Scientist: The target is a DUF2384 domain-containing protein from Rhodococcus.

Target sequence: MTESANSYSDIVSFKEELHQMFSWVSDTEAANLLYPNHSDAELRLESLRGEGALIRLPRGLNWEYPRFQFDLAAGAVIPIAAHANVDLKAETDPWGALAWWETPIRIAGAQTPLELLARGQLTTRLVDNLTAMRRQAM

Starting minibinder: SMTIREKLERVKRIAKFIKEEIEEMPPSSNPKKREYIKKLKAYIEKFERLVEKGADYSEIRNAAVEILHLYELIMAE

Every structure and outcome here is a prediction, with no binding measurements behind it.

What does R61N+L68I do, in the binder's third helix?

Colleague: The modelled interface deteriorates sharply. R61 lies against the target's F14 and M21, while the shorter asparagine reaches only F14. Isoleucine at 68 trades the target's I11 and K15 for F14, and binder Y57 loses its hydrogen bond to target E17. Both replacements seem to shrink the area covered, so the starting design remains the parent sequence.

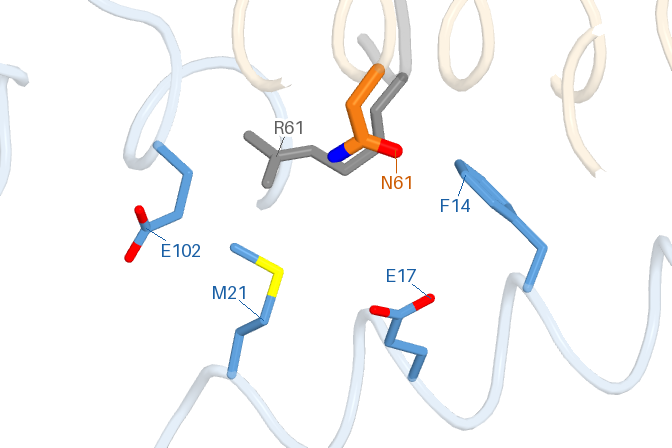
R61N near target F14, E17, M21 and E102, with the old side chain gray, the new one orange and target residues blue. Dashes in these pictures mark polar contacts in a single prediction; the discussion ignores those that don't recur across predictions.

Scientist: How about R10Q+L68Y?

Colleague: Predicted affinity falls steeply, and the pair is dropped. In the first helix, R10 hydrogen-bonds to target S13 and forms a salt bridge with target E17. Glutamine lacks that charge, and tyrosine may crowd the space beside target I11 and K15. The complex cannot be placed reliably, however, so these are only guesses.

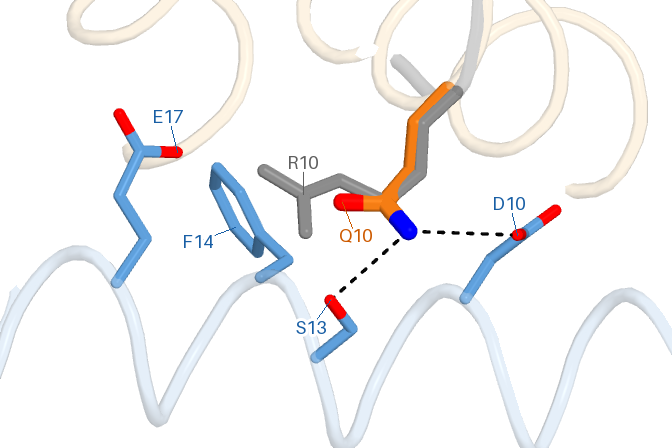
R10Q with target D10, S13, F14 and E17.

Scientist: And N62E+E66R, on the third helix?

Colleague: Computed binding goes up, making this the parent sequence. N62 hydrogen-bonds to target T103, whereas glutamate rests against A99 and T103 and forms a salt bridge with R134. E66 pairs with that same R134 but sits near the target's acidic D93. Arginine turns this repulsion into a salt bridge, though it now neighbors R134's positive charge. The two replacements plausibly match the target's charges better together.

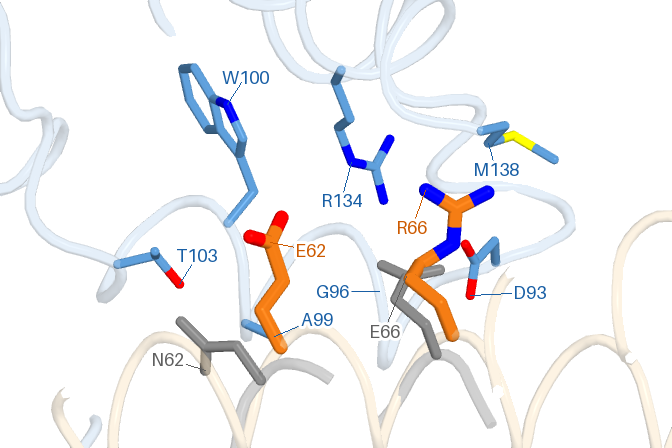
N62E+E66R among target D93, A99, T103 and R134.

Scientist: What happens with Y43I+E62V?

Colleague: That candidate is inferior by the score and is set aside. In the second helix, Y43 touches target M138, but isoleucine finds no lasting partner. Valine at 62 keeps target T103 while giving up A99 and the R134 salt bridge. Either loss could account for the decline.

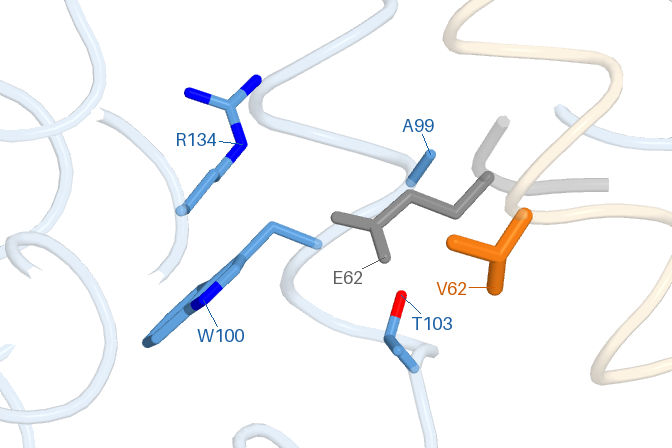
E62V with target A99, W100, T103 and R134.

Scientist: What about K7R+R10Y in the first helix?

Colleague: It is predicted to destabilize the complex severely, so the parent sequence stays. Arginine at 7 preserves lysine's salt bridge to target E17. Tyrosine at 10 still meets the target's D10 and F14, but loses the S13 hydrogen bonds and exchanges the E17 salt bridge for a hydrogen bond. Position 10 is the likelier cause, perhaps because a rigid ring fits poorly there.

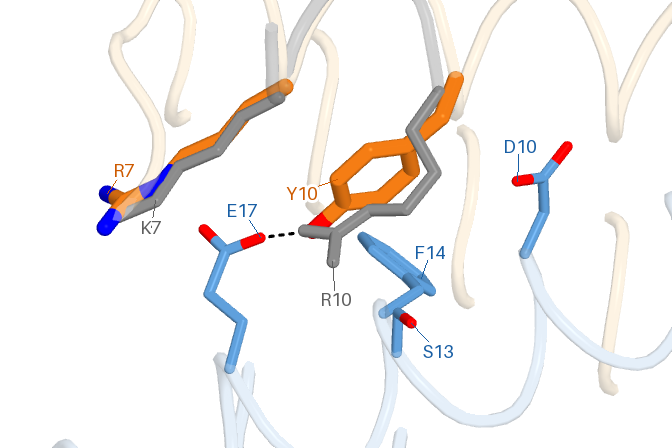
K7R+R10Y beside target D10, S13, F14 and E17.

Scientist: How does Y43L+V65A fare?

Colleague: The modelled interface improves, and both replacements are carried forward. Leucine keeps tyrosine's contact with target M138. V65 touches the target's F14, W95 and A99, and alanine retains only F14. Yet nearby binder residues gain contacts: R61 with L18, E62 with W100 and L68 with F14. The smaller side chain may let the third helix settle closer, even though binder R66 loses its salt bridge to D93.

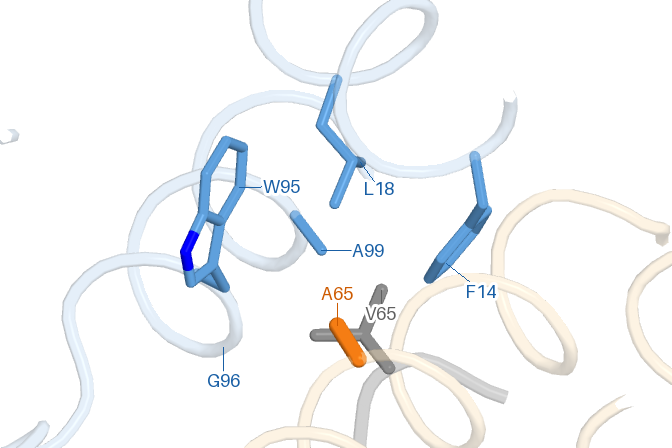
V65A amid target F14, L18, W95 and A99.

Scientist: What is the result of I14E+E62N?

Colleague: Computed binding goes far down, and neither replacement is kept. Binder I14 nestles against the target's D10, I11 and F14, where glutamate would put a charge beside hydrophobic side chains and another acid. Asparagine at 62 cannot form the salt bridge to target R134. No dependable arrangement emerges for this complex, so both explanations are tentative.

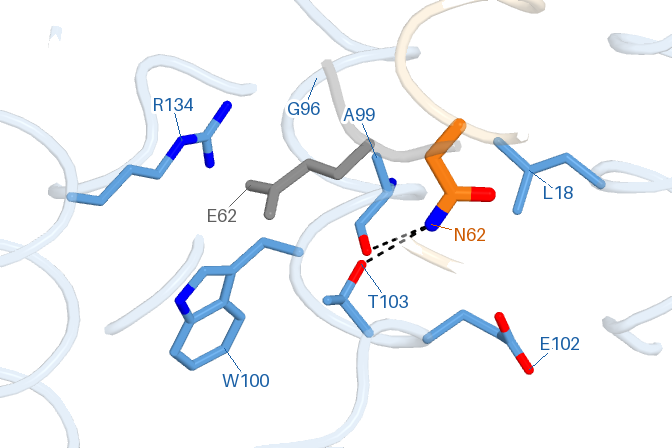
E62N near target A99, W100, T103 and R134.

Scientist: And R49L+E59K?

Colleague: Predicted affinity holds about level, leaving the parent sequence in place. Position 49, in the second helix, has no consistent target contact with either residue. In the third helix, E59 forms a salt bridge with target R106, while lysine only grazes T103. That bridge apparently contributes little.

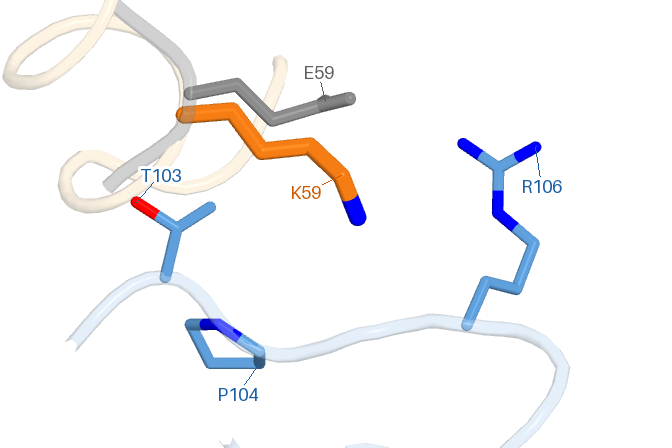
E59K with target T103, P104 and R106.

Scientist: What do two methionines do, in R61M+E62M?

Colleague: The modelled interface deteriorates, so the pair is rejected. M61 still covers the target's F14, L18 and M21, and M62 reaches its M21, W95, L98 and A99. However, the salt bridges from these positions to target E17 and R134 disappear, as does R61's hydrogen bond to the target's E102 backbone. Added hydrophobic contact seems not to repay the polar losses.

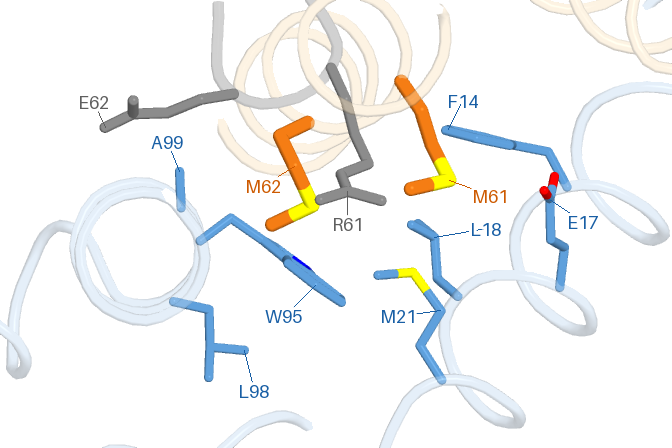
R61M+E62M among target F14, E17, L18, M21, W95, L98 and A99.

Scientist: How about S58P+H69N, both in the third helix?

Colleague: This candidate is superior by the score and becomes the parent sequence. Proline keeps serine's backbone hydrogen bond to target T103 and its contact with P104, and may stiffen the start of the helix. Asparagine preserves histidine's contacts with target D93 and the T92 backbone, while also touching W95 and hydrogen-bonding to its backbone. That extra bond could help, although proline's share cannot be separated.

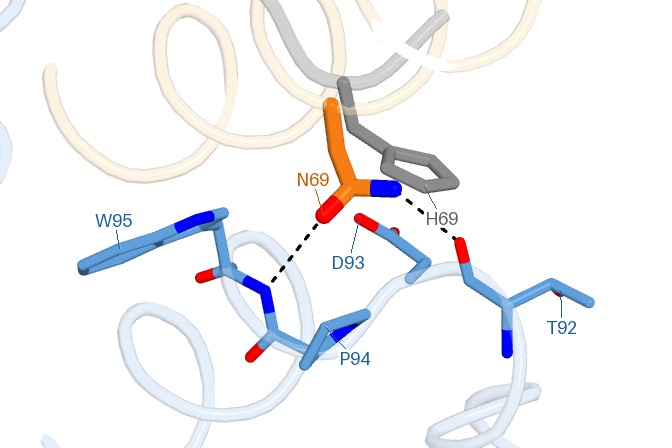
H69N beside target T92, D93, P94 and W95.

Scientist: What comes of K7M+P58N?

Colleague: Computed binding is essentially unchanged, and neither is adopted. Methionine only brushes target E17, losing lysine's salt bridge. Asparagine stays against target P104 without the backbone hydrogen bond to T103. Neither lost interaction looks essential.

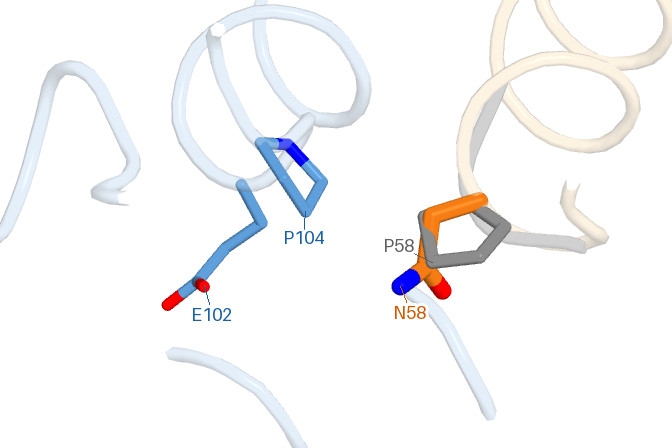
P58N with target E102 and P104.

Scientist: And E62Q+L70N?

Colleague: The modelled interface is about as good as before, so the parent sequence stands. Glutamine keeps the contacts with target A99 and W100, and replaces the salt bridge with hydrogen bonds to R134 and T103. Binder position 70 engages the target with neither residue. This suggests that length and polarity matter more at 62 than charge.

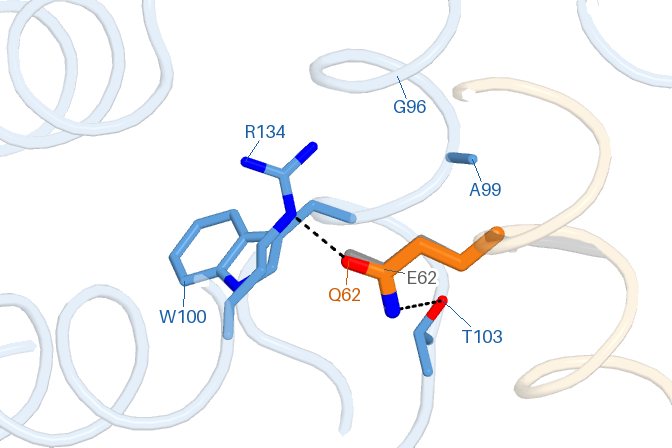
E62Q near target A99, W100, T103 and R134.

Scientist: What does R10M+L40A give?

Colleague: Predicted affinity hardly moves, and the candidate is not kept. Methionine lies along the target's D10, S13 and F14 as arginine does, but without the hydrogen bonds or the E17 salt bridge. Position 40, in the second helix, has no regular target partner either way. So a long, flexible side chain may suffice at 10, and lost charge alone is unlikely to explain the earlier declines.

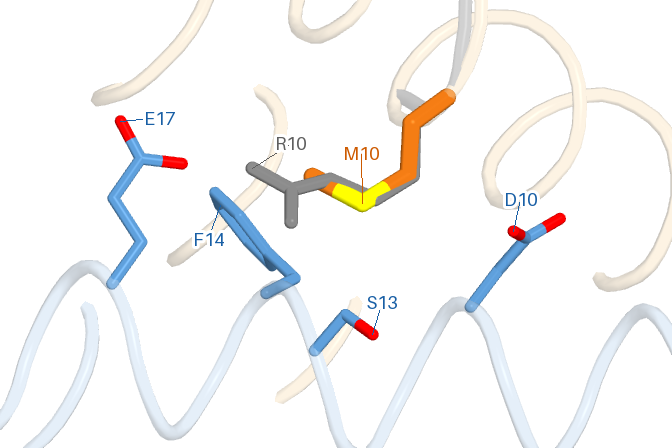
R10M with target D10, S13, F14 and E17.

Scientist: What about R10F+R66V?

Colleague: The pair is predicted to destabilize the complex greatly and is discarded. Phenylalanine touches the same target residues as methionine does, so the contacts at 10 do not explain it, though ring shape might. Valine at 66 meets target M138 but loses arginine's contact with R134 and the hydrogen bond to its backbone. Binder N69 also trades its bond to the W95 backbone for one to D93.

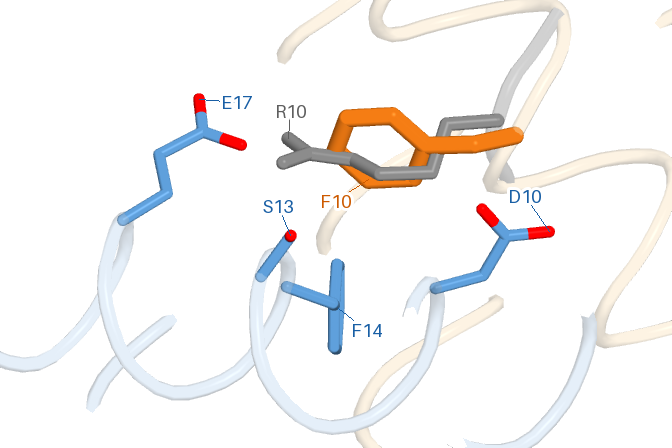
R10F beside target D10, S13, F14 and E17.

Scientist: How does R66K+N69R turn out?

Colleague: Computed binding goes down, so the parent sequence is retained. Lysine remains beside target R134, keeping the like-charge pairing without the backbone hydrogen bond. Arginine at 69 still bonds to the target's T92 backbone and touches D93, but abandons W95 for P94. The lost backbone bonds are a plausible cause.

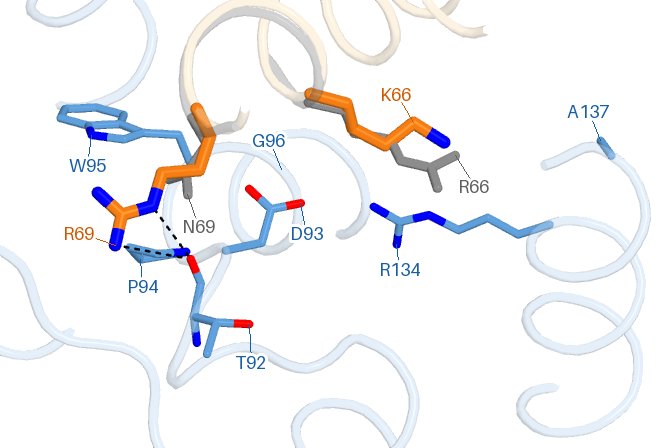
R66K+N69R among target T92, D93, P94, W95 and R134.

Scientist: And I14L+E59Q?

Colleague: It is comparable by the score and is not carried forward. Leucine maintains the hydrophobic contact with target I11 and F14, losing only D10. At 59, glutamate and glutamine both merely skim target T103. These conservative replacements seem to preserve what matters.

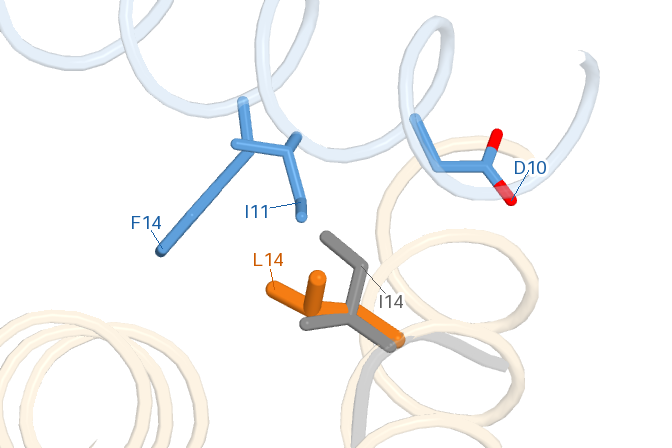
I14L with target D10, I11 and F14.

Scientist: Which design is best overall?

Colleague: The one carrying Y43L+S58P+N62E+V65A+E66R+H69N. Its predicted affinity rises far above the start, and its interface is modelled with confidence.

Final sequence: SMTIREKLERVKRIAKFIKEEIEEMPPSSNPKKREYIKKLKALIEKFERLVEKGADYPEIREAAARILNLYELIMAE

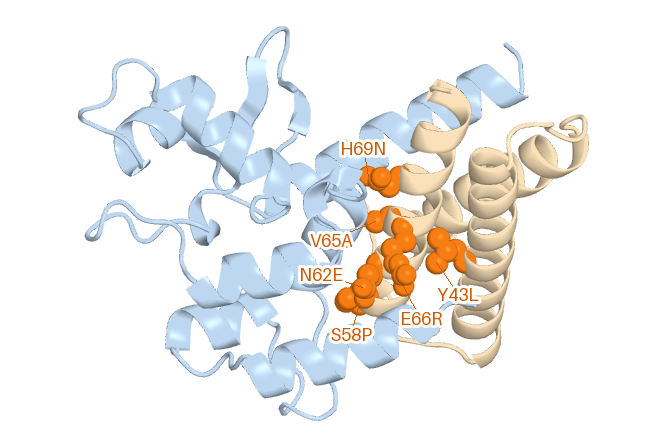
The whole final complex, with the target pale blue, the binder pale orange and side chains that differ from the start as orange spheres.

Scientist: What does this target want from a binder?

Colleague: The predictions favor hydrophobic cover from the first and third helices around target I11 and F14, with isoleucine or leucine at binder position 14, leucine at 68 and a small alanine at 65. Position 10 suits a long, flexible arginine or methionine. Arginine at 61 combines contact with target F14, L18 and M21 with a salt bridge to E17.

Around the target's W95 and R134, they favor polar side chains: glutamate or glutamine at 62 to reach R134, arginine at 66 to bond to its backbone, and asparagine at 69 for the T92 and W95 backbones. Binder positions 7, 40, 49, 58, 59 and 70 appear more tolerant.

The predictions argue against rings at 10, an acid at 14, short or purely hydrophobic residues at 61 and 62, and giving up the backbone hydrogen bonds from 66 and 69. Since every candidate pairs two replacements, each preference for a single position remains an inference.